# Interface mutations in a nanobody designed against plastocyanin

The target was plastocyanin from Burkholderiaceae.

Target sequence: MSWHAANLRRRGGPRIGPAWLAGALLASVCFAATVDASASPRTYVVSIEGMRFDPPRLTVHRGDKVVWTNRDPFPHTVSASSHAFDSRSIAANASWTHVVRRSGSYPYLCRFHPTMQGTLTVQ

Starting nanobody, numbered sequentially along the chain: QLQLVESGGGLVQAGGSMRLSCAASGSISGYEMGWHRQAPGKQRELVAAIYKEGTFYDDSVKGRFTISRDNTKNTVYLQMNSLKVEDTAVYYCARVNPIDGGEDYWGQGTQVTVSS

Predicted starting complex, target first:
């Protein structure tokens, strides 16, 4: 709440248009900031139960965490067809955490049970 | 290398019962065993699976089918009761390595035909 517009009214700067160059740099920084503007990272949980991923489709943002929690008595994997991630075996009652780093759509399956499929979308 | 041979299929009237067997040429102890089925024009689907003390049944067969295993005989069974016409399919036995998702082994299948 401590914003003071009074500082913007000082006229001490030189007349040479460095302000424009600063403006252009600010535009570049604003673009980078808007691209990298991170909401606080979130953690999402995907339950593995009954030979299904729940939810089967999940949308997250770069920097978020996804935790797959295996509630089945069977081991499972979370394996992207692109090979972007592979949990290896997640034992019964175990979990696997993946931090998403790259935007994209990532279909994945369980290698033990290939009809178990899901999609992770990273924005 | 590992061979799985299904038996016990055939023709049965709706409402009847049938027991499938799957004999393995090697050990099934410590592995997941499962029964899958494929009806004409449909994708293969998992029907039942057993791993250690855990079992899974597809919703379409819960309460009617029972998977069991005898590790000393390297054999897996599927008891099918209250059979319906929609249970008509080729039934396949499978063994899955639960550690690395390594090679699955599949049987050649046994036909089950349920007539009304």
């Amino acid at each position: 709440m401590s914003w003071h517009a009074a500082n913007l009214r000082r006229r001490g700067g030189p007349r040479i248009g460095p302000a424009w160059l600063a403006g252009a740099l600010l535009a570049s920084v604003c673009f980078a900031a808007t691209v990298d503007a991170s909401a606080s990272p979130r953690t999402y949980v995907v339950s593995i139960e009954g030979m299904r991923f729940d939810p089967p489709r999940l949308t997250v943002h770069r920097g978020d965490k996804v935790v797959w929690t295996n509630r089945d008595p069977f081991p499972h994997t979370v394996s992207a067809s692109s090979h972007a991630f592979d949990s290896r075996s997640i034992a019964a009652n175990a979990s696997w955490t993946h931090v998403v780093r790259r935007s994209g759509s990532y279909p994945y399956l369980c290698r033990f049970h290939p009809t178990m499929q899901g999609t992770l979308t990273v924005q | 290398q590992l061979q799985l041979v299904e038996s016990g299929g055939g023709l049965v009237q709706a409402g009847g019962s049938m027991r499938l067997s799957c004999a393995a040429s090697g050990s099934i102890s410590g592995y997941e065993m499962g029964w899958h089925r494929q009806a004409p024009g449909k994708q293969r689907e998992l029907v039942a699976a057993i791993y250690k003390e855990g079992t899974f049944y597809d919703d379409s067969v819960k309460g009617r089918f029972t998977i069991s295993r005898d590790n000393t005989k390297n054999t897996v069974y599927l008891q099918m009761n209250s059979l319906k016409v929609e249970d008509t399919a080729v039934y396949y036995c499978a063994r899955v390595n639960p550690i690395d998702g390594g090679e699955d082994y599949w049987g050649q299948g046994t036909q089950v035909t349920v007539s009304s």

All structures and mutation effects were predicted computationally, not measured.

## CDR2 and its neighbors around target F74

In step 1, G54M/P98L appeared to compromise predicted binding relative to the starting design. In CDR2, G54 had only grazed target P73 and F74, whereas M54 rested against P73. In CDR3, L98 kept the proline's contact with target P75 and added F112, but lost a backbone hydrogen bond to target S89. Neither mutation could be blamed separately, and both were dropped.

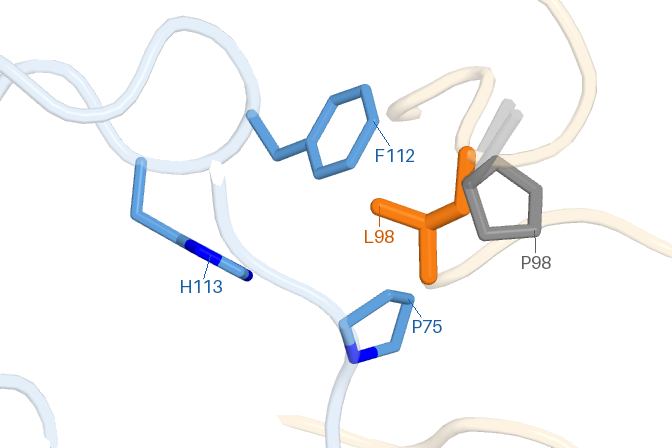
P98L near target P75, F112 and H113, with the old side chain in gray, the new one in orange and target residues in blue. These views use one predicted model apiece and draw its polar contacts as dashes; only those that persist from model to model count as bonds in the text.

As for Y51F/F56S in step 2, the binder ended up with far worse predicted binding. These CDR2 aromatics had both lain against target F74, with Y51 also reaching P75 and F56 covering G50 and M51. The variant could not be placed reliably on the target. Losing the ring at position 56 was the larger chemical change, although the missing hydroxyl at 51 may also have mattered.

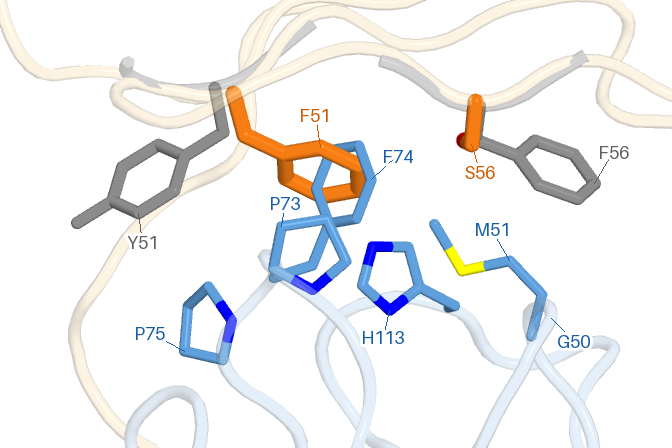
Y51F/F56S laid onto the earlier design's pose, near target G50, M51, F74 and P75.

When E32T/T55M was made in step 3, computed binding went down sharply. E32 in CDR1 had contacted target F74 and H113 and formed a hydrogen bond to the histidine, while T55 in CDR2 had only brushed F74. No dependable binding geometry emerged, but the shorter, uncharged threonine at 32 plausibly could not reach H113.

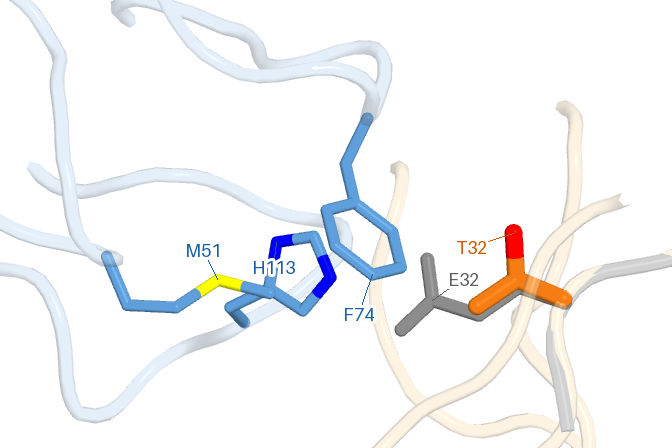
E32T superimposed on the earlier design's pose, near target M51, F74 and H113.

In step 4, T55M alone was predicted to preserve the affinity of the best design so far, still the starting sequence. M55 skimmed target P73 and F74, remaining as peripheral as the threonine. It was not retained, but its neutrality pointed to E32T as the main cause of the preceding loss.

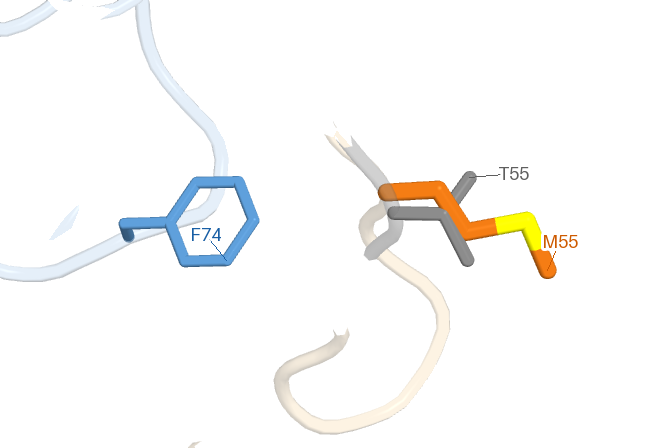
T55M beside target F74.

For the F56Y/I99F variant in step 5, the prediction was an equivalent binder. Y56 met target G50, M51 and F74 as the phenylalanine had, consistent with their shared ring. In CDR3, I99 had lightly touched target S89 and F112, and F99 only grazed F112. The backbone hydrogen bond from binder P98 to target S89 disappeared without evident net cost. The starting design was kept.

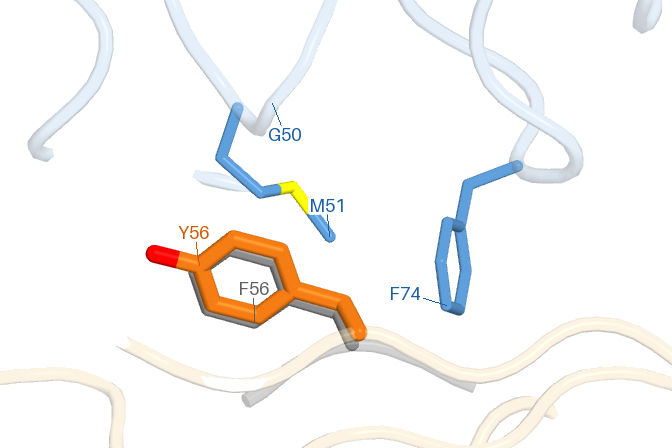
F56Y beside target G50, M51 and F74.

## CDR3 near target F112 and R88

Once N97D/D104I was in the sequence at step 6, predicted affinity was higher. Position 97 made only marginal contact with target F112 before and after. D104 had lacked a stable partner on the target, whereas I104 settled against F112 and P114. Covering these nonpolar rings with a hydrophobic side chain was a plausible source of the gain, though N97D was not tested separately. Both mutations were carried forward.

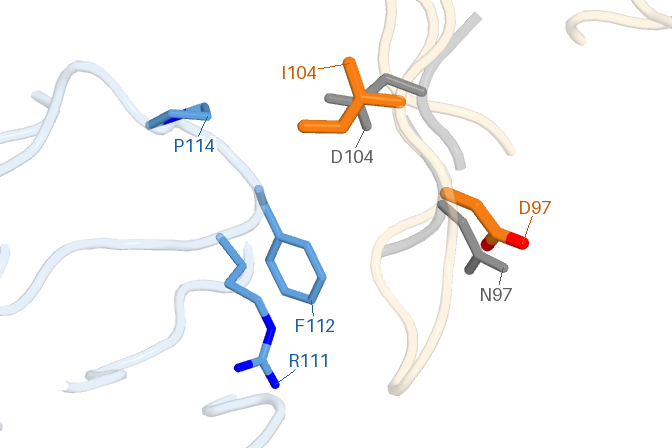
N97D/D104I near target R111, F112 and P114.

In the step 7 model, D100Y appeared to be neutral. In the best design so far, D100 lay against target R88 and hydrogen-bonded to the backbone of S89, while the tyrosine made no lasting contact. These polar interactions therefore seemed to contribute little on balance. D100 stayed.

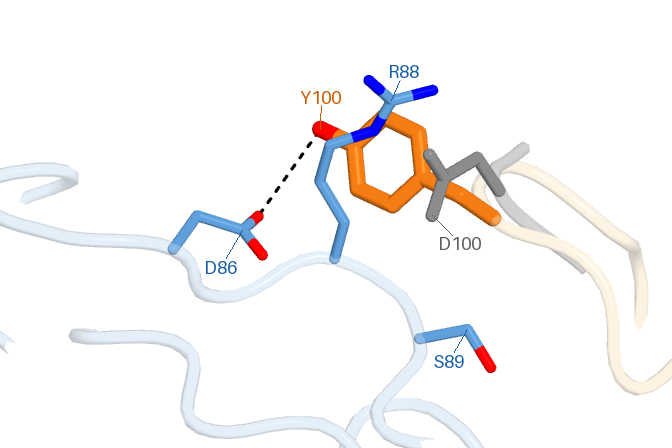
D100Y near target D86, R88 and S89.

## CDR1, CDR2 and position 104

As for G54Y in step 8, the binder was expected to bind about as well as before. The tyrosine turned glycine's glancing approach to target P73 and F74 into closer packing. Added contact at this CDR2 site was evidently not sufficient for a gain, and the mutation was not kept.

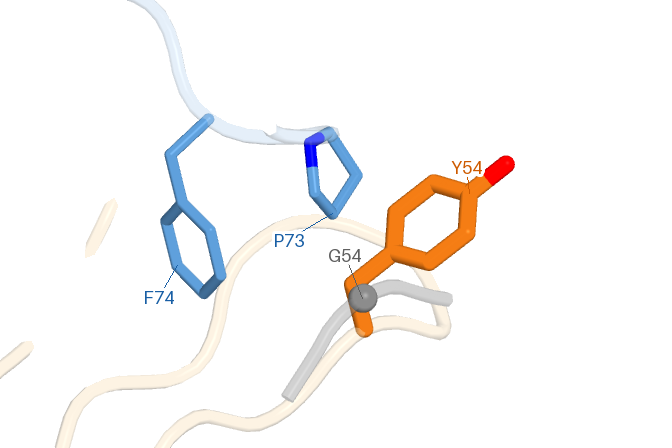
G54Y beside target P73 and F74.

When Y51F/F56P was introduced in step 9, predicted binding fell steeply. The original rings had together covered target G50, M51, F74 and P75, but the variant's placement was too uncertain to assign contacts. Proline removes the aromatic surface at 56 and restricts the backbone, either of which could have disrupted CDR2. Because Y51F was also present in step 2, a need for the Y51 hydroxyl remained possible too.

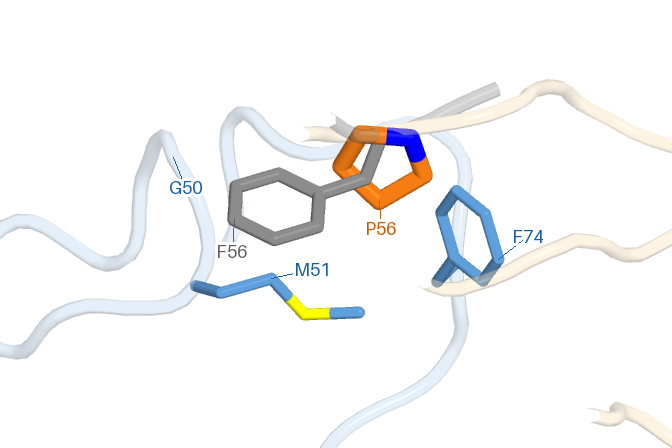
F56P laid onto the earlier design's pose, near target G50, M51 and F74.

In step 10, E32W/F56Y was predicted to reduce affinity greatly compared with the best design so far. W32 still contacted target F74 and H113 but lacked the glutamate's hydrogen bond to H113. Y56 held target M51 and F74 while losing G50. Since F56Y had been tolerated in step 5, E32W was the likelier cause, suggesting that bulk could not replace the polar interaction.

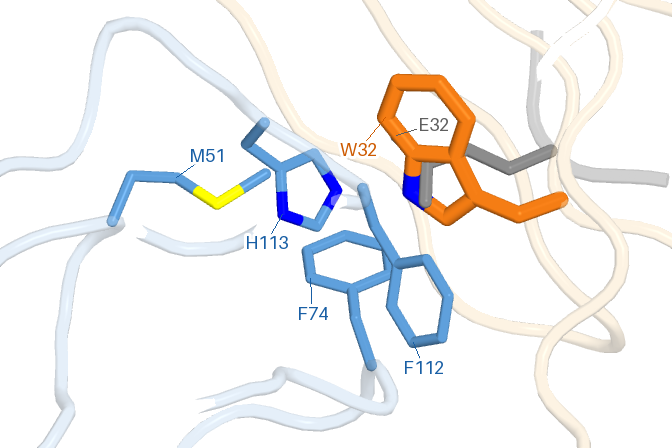
E32W among target M51, F74, F112 and H113.

For the G54H/I104V variant in step 11, the prediction was an improved binder. H54 leaned on target P73 and F74, which the glycine had scarcely reached. The smaller V104 kept target F112 but gave up P114, and binder E32 lost its packing against target H113. The contacts did not readily explain the gain, as tyrosine at 54 had met the same partners without benefit. The pair was carried forward.

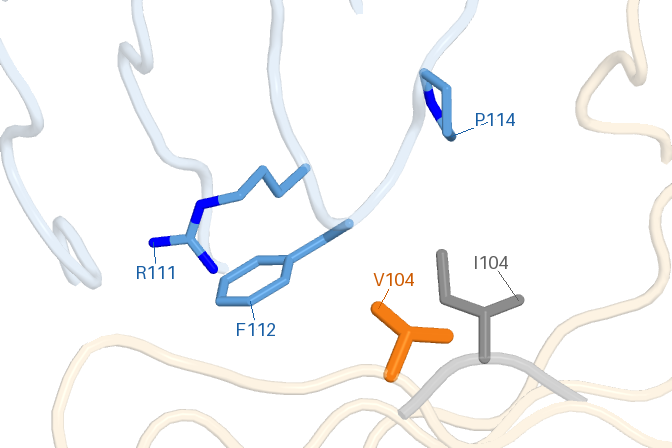
I104V near target R111, F112 and P114.

## Position 56 against target G50 and M51

Once F56Y alone was in the sequence at step 12, expected affinity was essentially unchanged. Y56 retained target M51 and F74 but not G50, while binder P98 gained contact with target F112. The site thus appeared to accept either aromatic ring, which further implicated E32W in step 10. F56 was kept.

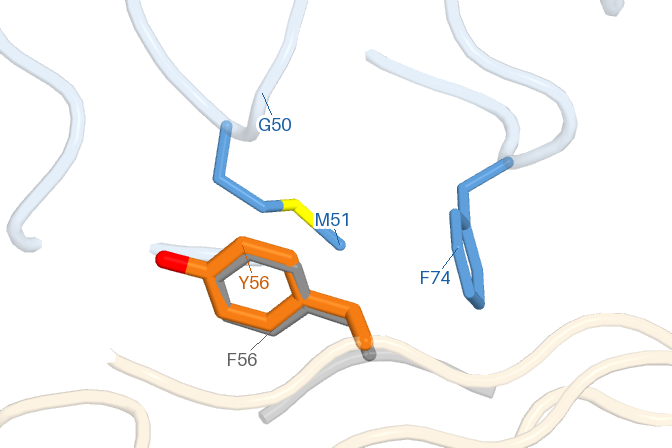
F56Y with target G50, M51 and F74.

In the step 13 model, F56I/G101D appeared to weaken binding. I56 reached the same target residues as the phenylalanine, G50, M51 and F74, though a branched aliphatic chain may cover them less well than a flat ring. In CDR3, G101D exchanged a backbone hydrogen bond to target R111 for a salt bridge with R88 and removed glycine's flexibility. Either mutation could have caused the loss, and neither was retained.

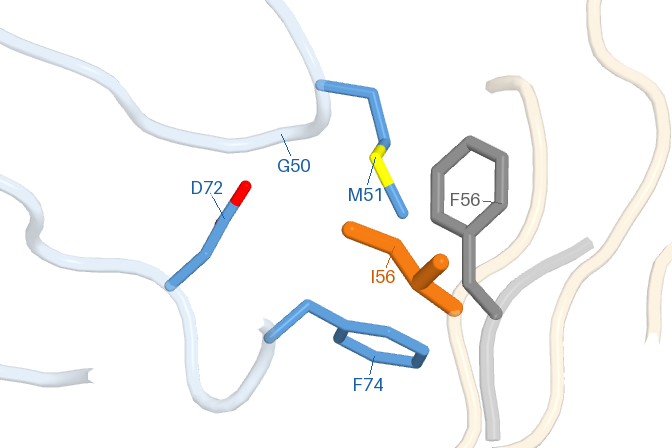
F56I near target G50, M51, D72 and F74.

## The surface formed by target P75, F112 and H113

As for P98H in step 14, the binder ended up with better predicted binding. In the best design so far, P98 only skirted target S89 and F112. H98 packed against both P75 and F112, and binder E32 regained its packing on target H113. Leucine had reached the same two residues in step 1, so the flat, polar imidazole may have fitted better, although that earlier variant carried G54M and a different background. P98H was carried forward.

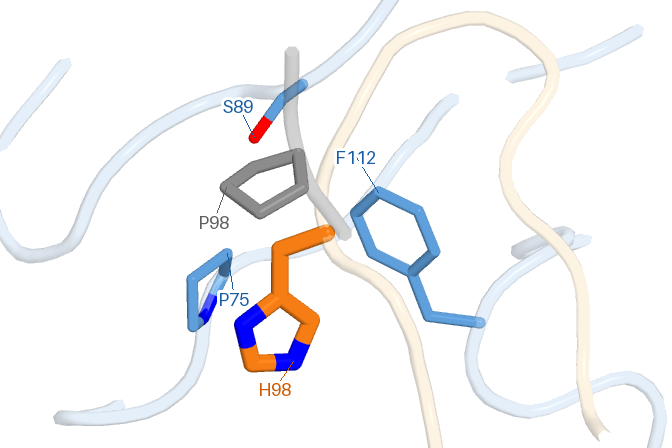
P98H near target P75, S89 and F112.

When V96L was made in step 15, modelled binding went down. Both side chains at this CDR3 position contacted target F112, but with leucine present, binder V104 lost its own contact with that ring. The extra methylene probably disturbed an arrangement in which two compact valines shared F112. V96 was retained.

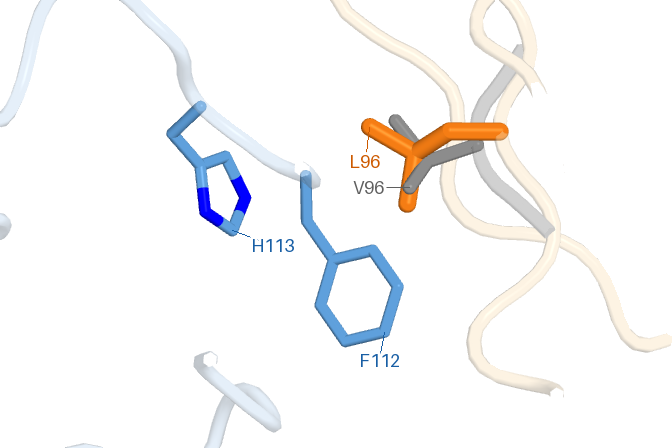
V96L beside target F112 and H113.

In step 16, Y51P/H98L was predicted to lower affinity far below that of the best design so far. L98 kept the histidine's contacts with target P75 and F112, whereas P51 held target F74 but lost P75. Binder E32, A49 and H54 all lost their packing on F74, and a new salt bridge from binder D58 to target R52 did not compensate. This pattern suggested that proline had distorted the pocket around F74, though a cost from H98L could not be excluded.

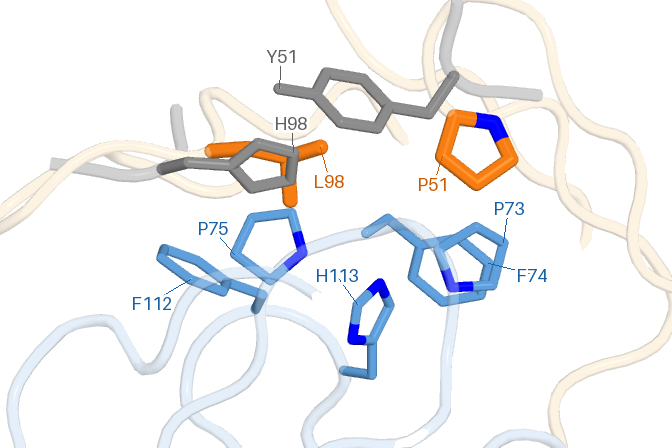
Y51P/H98L near target P73, F74, P75, F112 and H113.

For the E32H/D100E variant in step 17, the prediction was a severely impaired binder. H32 lay against target F74, P75 and F112 but no longer packed against or hydrogen-bonded to H113. E100 lost the aspartate's contact and salt bridge with target R88, while binder G102 gained a backbone hydrogen bond to target R111. Because losing the R88 contact had been tolerated in step 7, E32H was the more probable cause. Neither mutation was kept.

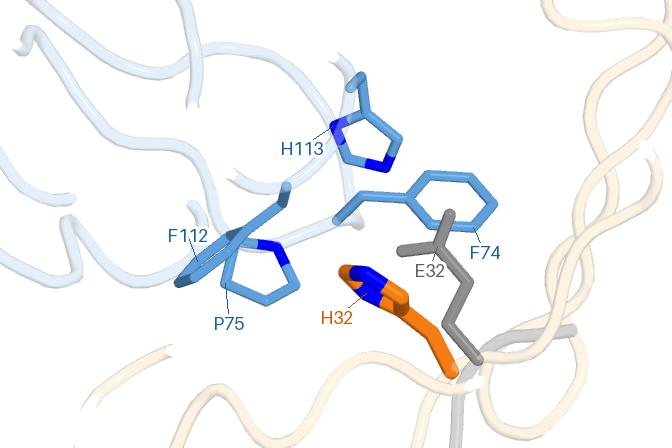
E32H among target F74, P75, F112 and H113.

## The complete interface

The best design overall came from step 14. It differed from the start by G54H/N97D/P98H/D104V and was predicted to bind far better, with a confidently modelled interface.

Final sequence: QLQLVESGGGLVQAGGSMRLSCAASGSISGYEMGWHRQAPGKQRELVAAIYKEHTFYDDSVKGRFTISRDNTKNTVYLQMNSLKVEDTAVYYCARVDHIDGGEVYWGQGTQVTVSS

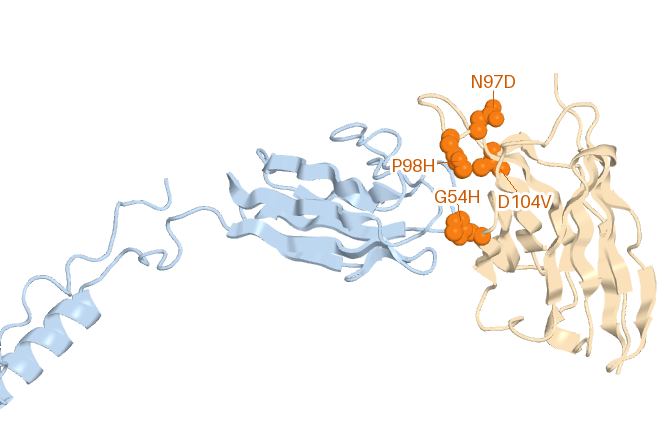
The final complex, with the target in pale blue, the binder in pale orange and side chains that differ from the start as orange spheres.

The predictions favored a binder that enclosed two aromatic residues on the target's loops, F74 and F112. Binder E32, A49, Y51, H54 and F56 surrounded F74, with framework L46 joining F56 on target M51. Glutamate was preferred at 32, probably for its hydrogen bond to target H113, since variants carrying threonine, tryptophan or histidine there all fared far worse, each alongside a second mutation. Position 56 accepted phenylalanine or tyrosine, and tyrosine remained the safest choice at 51, although it was never changed alone.

Around target F112, the predictions favored valine at binder position 96, histidine at 98 spanning target P75 and F112, and a compact hydrophobic residue at 104, where the final valine reached both F112 and P114. The support for H54, D97 and V104 came only from paired mutations. Positions 55, 99 and 100 each tolerated a substitution. The predictions argued against removing the carboxylate at 32, placing proline or other nonaromatic residues at 51 or 56, and enlarging the side chain at 96.